Student: The target is a Nudix hydrolase domain-containing protein from Pseudoalteromonas, with this sequence: MKQLNTNPAEALPGSHFIRHAARAIVTKDQEILLLYTARYDDYTLPGGGVDEGENMEAALGRELLEETGAKSITQIKPYGIYEEFQRWHKPEFDNVHIISHCFIVEICGNFTAPQMEAYEQANGMRPVWVPIQDAIAHNRNTLANSDKKGQSVQRELTILENIAKDIMKLNLD

The starting design is an 81-residue minibinder: RRPTPEDYAALEELARANRGSPALMYFLRAKLNIDLRRQDISRRGFRGLDPDGLIDAFFEHVVTDEFFDEDERDIREAAAQ

The predicted pose of the binder on its target:
């Protein structure tokens, strides 16, 4: 798997624990399937945390079907890993070491418009197909204007930029 | 300037006093769902929570010092409805 951050995450000082996440890259032409979260005004890759002892691809499949309404997953292919350290908000550890495992995924099916609206009301986010350059530009703007350091937004932005270059062969400026 | 333990306790008591509020429960569930996902915590263990369980999970995973800076007004507005 490719290392997606050019300079692997510099460890923060102090204690840490490891968290694994699986992230799905679902593309069609120059569009990518992402979750839009209005509260944070950003786009994120489908996926989520992997439980201890859980199979990575099973976790990815479970989250992807739930978040996008996909009826089935027809292919999963390893792509890359993004590693980061973030300050942890509880005293048990100083930091969390997050390891994002990214996969190129093909799906069949998606939410109907009524299902998407119900999902958004229940979860505070919605799946959308968006041109990858628009998502990158949008997330760059959110990163610049976020009161938080934008740690998650930086990860998503870096991954999207790699996808645009490697998979879609786009020249990004 | 950082929130004190008393600030955390007062906010939790507000939530529990209003656990019958549909507006508050919607706010807690949506925010918990978003924040678990953004922390890369599997959401499987958090489905089907009753109001007290939802409040427990919310204060464990969502309420931080930054929550008081960014989201305290929103939770208080939801509780007031």

Where does it sit on the target?

Tutor: Its second helix and the following loop lie across a site rich in charged residues, including the target's Arg23, Arg39, Asp42 and Glu67, alongside Leu35, Tyr40 and Met125. All structures and binding changes here come from computation, not measurement.

Student: The first mutant changes binder Arg38 to Val in helix 2. The arginine rests on the target's Tyr40 and forms a salt bridge with Asp42. Does the mutant bind more tightly or more loosely than the start?

Tutor: Far more loosely, by prediction. No reliable pose emerges, but a short, nonpolar valine cannot keep that salt bridge, which may contribute.

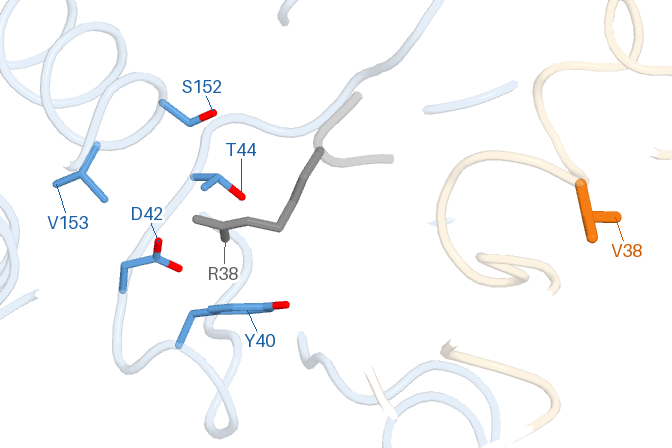
Arg38 to Val laid onto the earlier pose, with the old side chain gray, the new one orange and target residues, including Tyr40 and Asp42, blue. Here and below, any dashes link polar atoms that lie close in one sampled model; the text follows the consensus of the predictions, so the two can differ.

Student: Next door, binder Arg37 lies against the target's Leu35 and Met125, hydrogen-bonds to Thr44 and the Leu45 backbone, and pairs with Glu67. What consequence does Arg37 to Leu have?

Tutor: Predicted binding becomes much weaker, again without a trustworthy pose. Leucine probably leaves the pocket's polar groups without a partner.

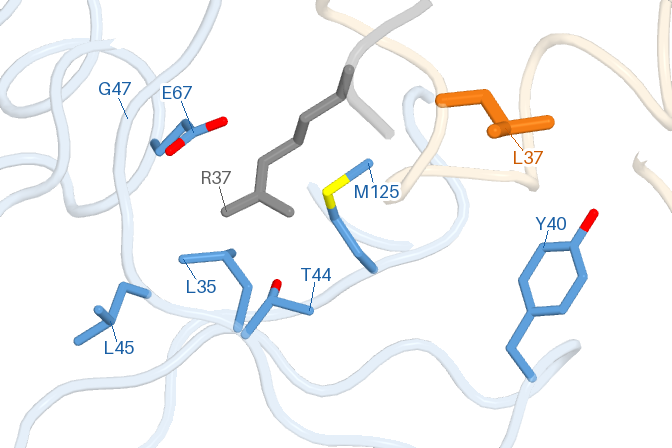
Arg37 to Leu laid onto the earlier pose, near target Leu35, Thr44, Leu45 and Glu67.

Student: Binder Lys31, in helix 2, hydrogen-bonds to the target's Tyr40 and presses against Arg39, another positive charge. What is the verdict on Lys31 to Gln: tighter, looser or the same?

Tutor: Tighter, in the model, so this becomes the current lead. Gln31 hydrogen-bonds to target Arg39 instead of Tyr40, apparently turning a repulsion into a favorable contact.

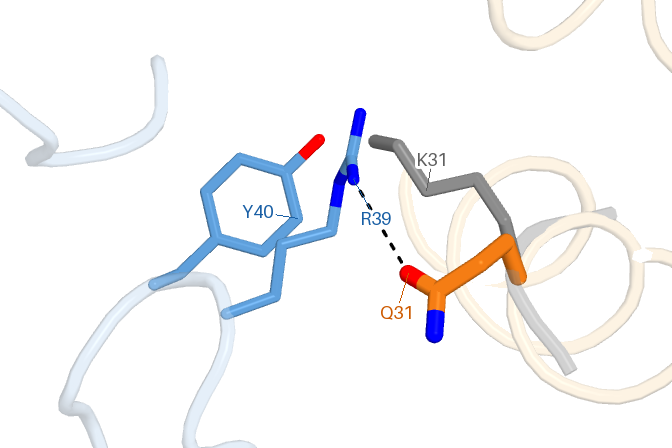
Lys31 to Gln beside target Arg39 and Tyr40.

Student: In the same helix, binder Asn33 hydrogen-bonds to target Asn123. Is Asn33 to Ile worse than the current lead?

Tutor: Yes, it is predicted to be worse. Ile33 settles against target Tyr119 and Glu120, while binder Ile34 loses touch with target Thr37, Tyr40 and Gly124. The new packing seems not to repay those losses and the missing hydrogen bond.

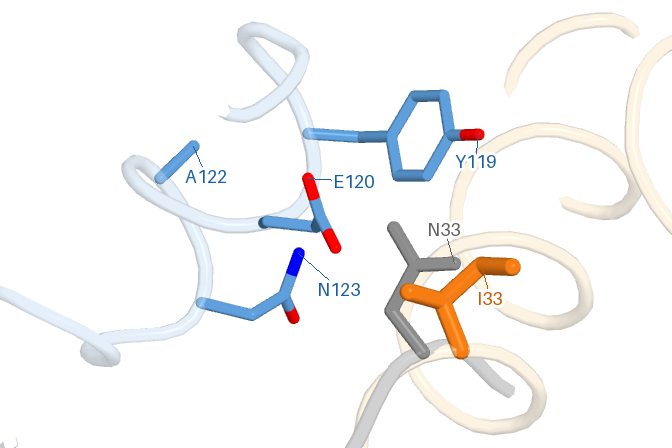
Asn33 to Ile with target Tyr119, Glu120 and Asn123.

Student: Say we combine Arg37 to Tyr, in the pocket by target Glu67, with Asp40 to Glu. Asp40, in the binder's loop, touches the target's Arg19 and Ala21 and pairs with Arg23. Gain, loss or no real change?

Tutor: A large predicted loss, with no dependable pose. A rigid ring may fit that pocket poorly, but neither mutation can be blamed separately.

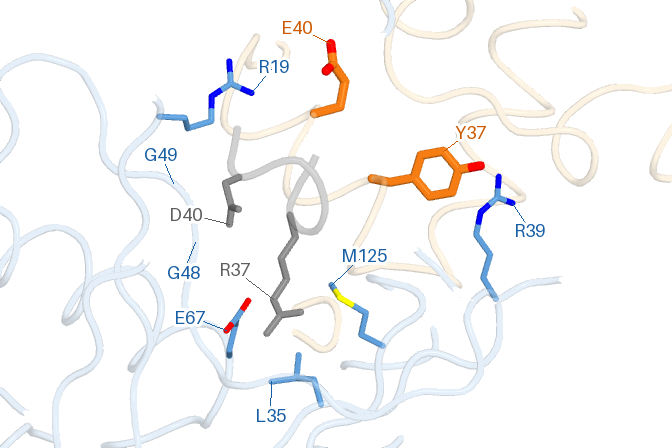
Arg37 to Tyr and Asp40 to Glu laid onto the earlier pose, near target Arg19, Leu35, Glu67 and Met125.

Student: Binder Asp71, in helix 4, forms a salt bridge with target Arg39. Would Asp71 to Leu disrupt binding?

Tutor: No, modelled binding looks undisturbed, and the current lead stays. Leu71 only grazes Arg39, suggesting that this bridge is dispensable.

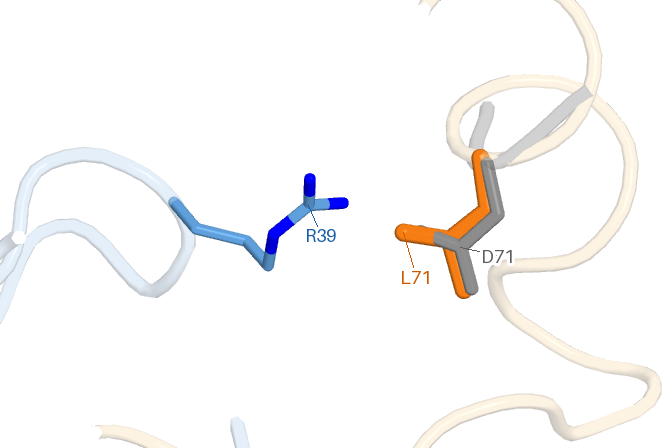
Asp71 to Leu beside target Arg39.

Student: Binder Gly53, in helix 3, has no lasting contact with the target. Does Gly53 to Ala bind more tightly or more loosely?

Tutor: Neither; it is expected to bind about as well, and is not kept. Alanine also stays clear of the target, which probably explains why.

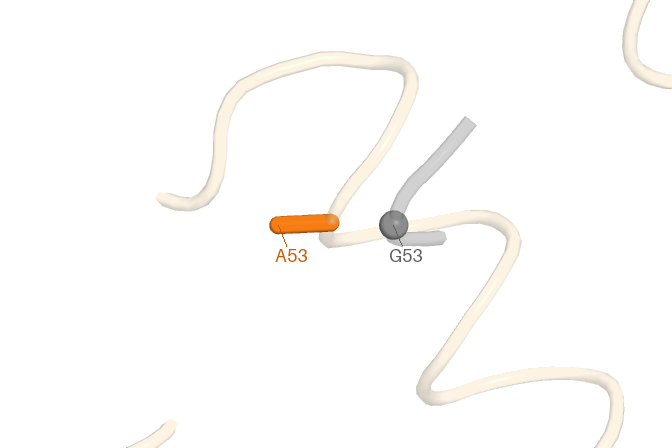
Gly53 to Ala, with no target residue near enough to draw.

Student: What follows from Asp40 to Gly together with Asp71 to Leu, replacing the binder's partners for target Arg23 and Arg39?

Tutor: Computed binding becomes stronger, and both mutations enter the current lead. Leu71 rests on target Arg39, and Gly40 only brushes the target. The backbones of binder Arg37 and Arg38 gain hydrogen bonds to target Arg23 and Arg155, respectively. Since Leu71 alone changed little, glycine is the likelier cause, perhaps because its small size and flexibility let the neighboring backbone settle closer.

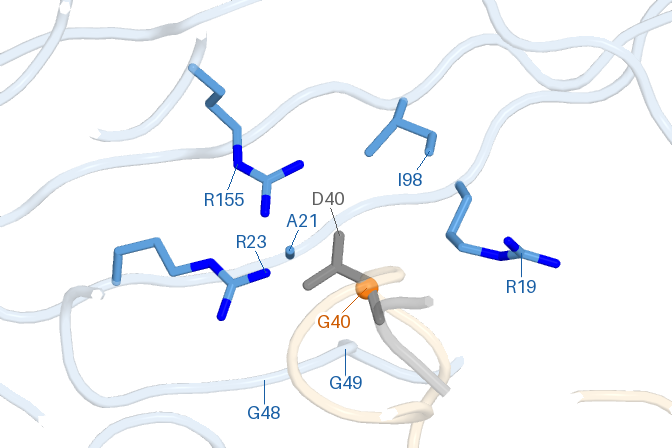
Asp40 to Gly with target Arg19, Ala21, Arg23 and Arg155.

Student: Binder Glu60, in helix 3, now forms a salt bridge with target Lys90. Your verdict on Glu60 to Gln?

Tutor: Looser, by prediction. Gln60 lies against target His89 without the bridge, and binder Arg47 loses its pairing with target Glu66. As glutamine is nearly the same size, the charge probably matters.

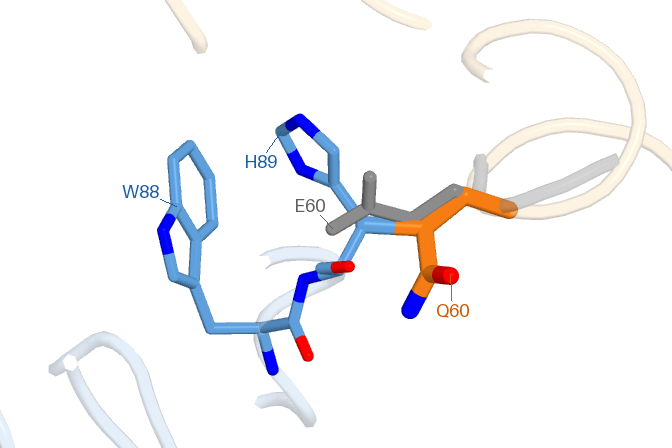
Glu60 to Gln near target Trp88 and His89, with the old binder laid onto the new pose.

Student: Binder Ile34, in helix 2, nestles against the target's Thr37, Gly124 and Met125. Is Ile34 to His worse at binding?

Tutor: Yes, far worse in the prediction. The pose is too uncertain to assign contacts, but a flat, polar ring plausibly cannot replace a branched hydrophobic side chain here.

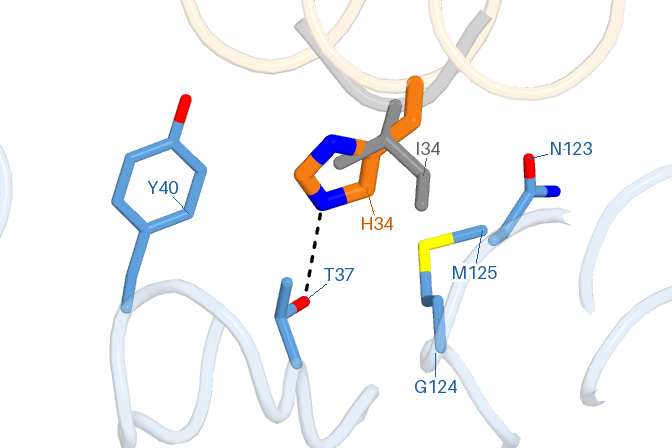
Ile34 to His among target Thr37, Tyr40, Gly124 and Met125.

Student: Binder Arg37 still contacts the target's Leu35, Thr44, Glu67 and Met125, and now sits near positive Arg23. Say we change Arg37 to Gln: gain, loss or no real change?

Tutor: No real change is predicted, so arginine stays. Gln37 gives up the salt bridge but still touches target Leu35 and Met125, and hydrogen-bonds to the backbone of Leu45 and Gly47. Set beside leucine, this suggests that hydrogen bonding matters more here than charge.

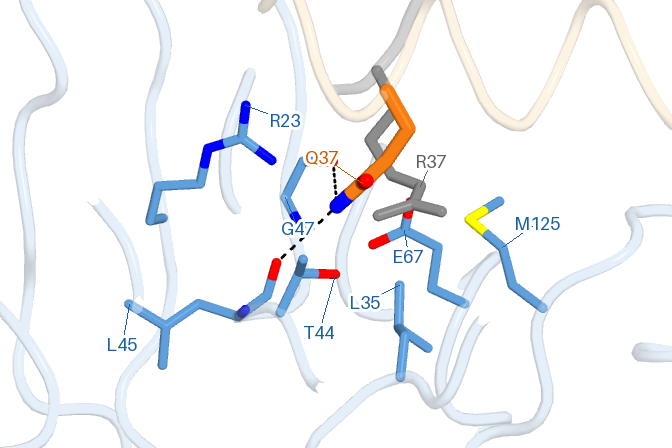
Arg37 to Gln with target Leu35, Leu45, Gly47, Glu67 and Met125.

Student: Binder Tyr26, in helix 2, leans on target Ala122 and hydrogen-bonds to its backbone. Would Tyr26 to Lys disrupt binding?

Tutor: No, it enhances predicted binding and joins the current lead. Lys26 scarcely reaches target Gln121, so its own contacts do not explain this. The benefit may be indirect: binder Ile34 regains target Tyr40, and binder Asp35 pairs with target Arg39 in place of binder Glu70 and Asp74.

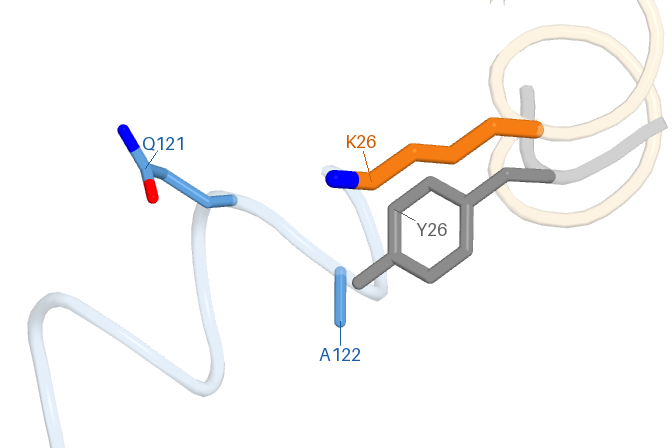
Tyr26 to Lys beside target Gln121 and Ala122.

Student: Binder Arg38 now hydrogen-bonds to the target's Ser152 and Arg155, besides contacting Tyr40 and Asp42. Does Arg38 to Gln bind more tightly or more loosely?

Tutor: Much more loosely, the model says. Gln38 keeps the backbone bond to target Arg155, hydrogen-bonds to Tyr40 and touches Gly150 and Ser152. The Asp42 salt bridge is gone, a likely cost that would also apply to valine.

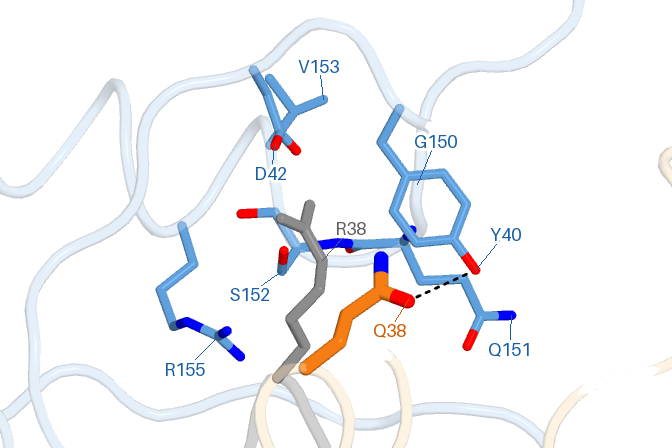
Arg38 to Gln with target Tyr40, Asp42, Ser152 and Arg155.

Student: Binder Phe67, in helix 4, lies against target Arg39 and Tyr40. What does Phe67 to Asn do to binding?

Tutor: It is expected to weaken it. Asn67 makes no persistent target contact, presumably because it is too small and polar to replace the ring's packing.

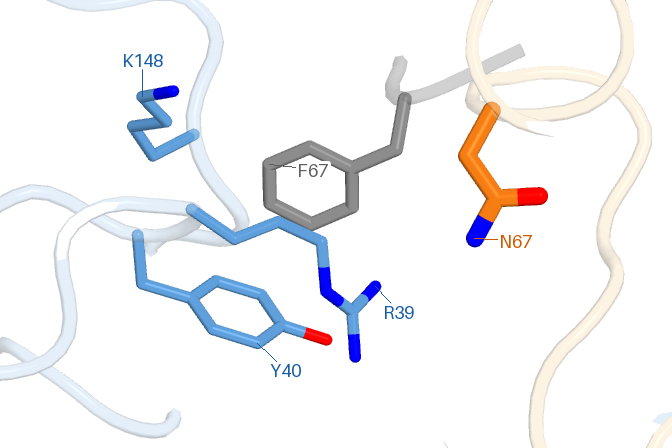
Phe67 to Asn with target Arg39, Tyr40 and Lys148.

Student: In helix 2, binder Ala30 touches target Asn123, while binder Gln39 just skims target Arg19 and Ile98. What is the verdict on Ala30 to Gly with Gln39 to Asn?

Tutor: Looser, as computed. Both new residues make only glancing contacts, and the links from binder Ile34 to target Tyr40 and binder Asp35 to target Arg39 disappear. Both mutations could destabilize the helix, though their effects cannot be separated.

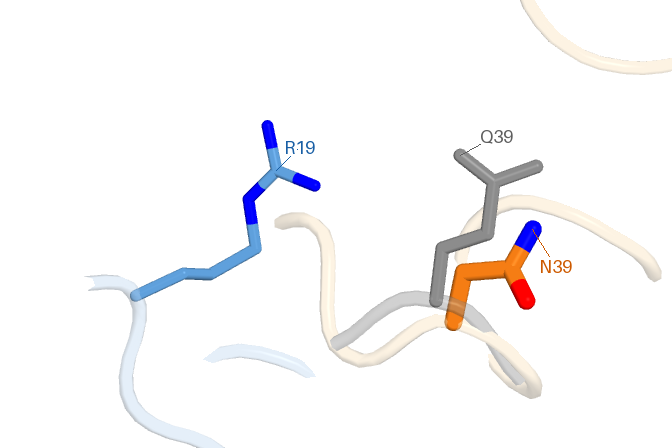
Gln39 to Asn beside target Arg19.

Student: Ser42, in the binder's loop, touches target Gly49 and hydrogen-bonds to Asp51. Is Ser42 to Asp worse than the current lead?

Tutor: Yes, its predicted binding is worse. Asp42 on the binder pairs with target Arg62 but sits near the target's Asp51, Glu54 and Glu63, whose repulsion probably outweighs that gain. Binder Arg44 also loses its bridge to Asp51.

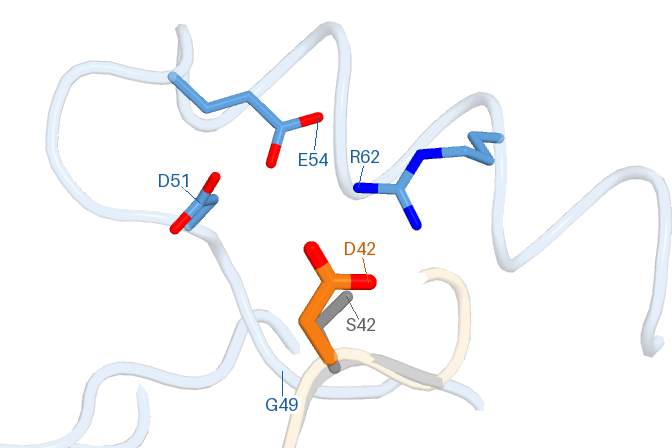
Ser42 to Asp with target Gly49, Asp51, Glu54 and Arg62.

Student: Say we pair Ala30 to Tyr, beside target Asn123, with Arg38 to Asp, replacing the partner of target Asp42. Gain, loss or no real change?

Tutor: A predicted loss. Tyr30 contacts target Gln121, Asn123 and Gly124, and Asp38 hydrogen-bonds to target Ser152 and Arg155. The missing salt bridge probably hurts again. The drop is smaller than with valine or glutamine, so Tyr30 may compensate, but no mutant isolates it.

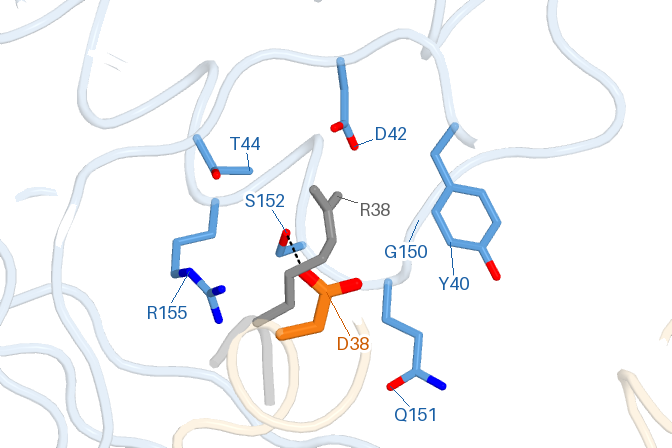
Arg38 to Asp with target Tyr40, Asp42, Ser152 and Arg155.

Student: Which design ranks best overall?

Tutor: The one carrying Tyr26 to Lys, Lys31 to Gln, Asp40 to Gly and Asp71 to Leu. It is predicted to bind far better than the start, with a confidently modelled interface: RRPTPEDYAALEELARANRGSPALMKFLRAQLNIDLRRQGISRRGFRGLDPDGLIDAFFEHVVTDEFFDELERDIREAAAQ

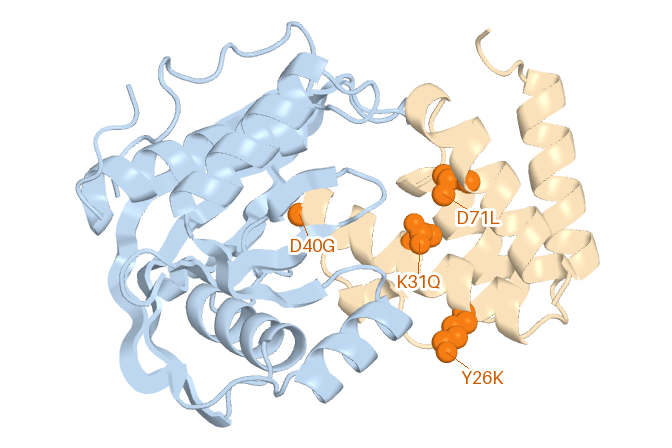
The whole final complex, with the target pale blue, the binder pale orange and side chains that differ from the start as orange spheres.

Student: So what does this target want from a binder?

Tutor: The predictions favor an interface built on binder helix 2. That means hydrophobic isoleucine at 34, arginine at 38 to pair with target Asp42, and a long hydrogen-bonding side chain, arginine or glutamine, at 37.

Around that core, they favor neutral, polar glutamine at 31, glycine at 40, serine at 42, a negative charge at 60 and an aromatic ring at 67. Lysine beats tyrosine at 26 for unclear reasons, while 53 and 71 tolerate the changes tried.

They argue against losing the positive charge at 38, putting leucine at 37 or histidine at 34, and trading the hydrogen bond of Asn33 for isoleucine packing. They also disfavor like charges at two spots: a positive residue at 31 beside target Arg39, and a negative one at 42 facing the acidic patch around target Asp51.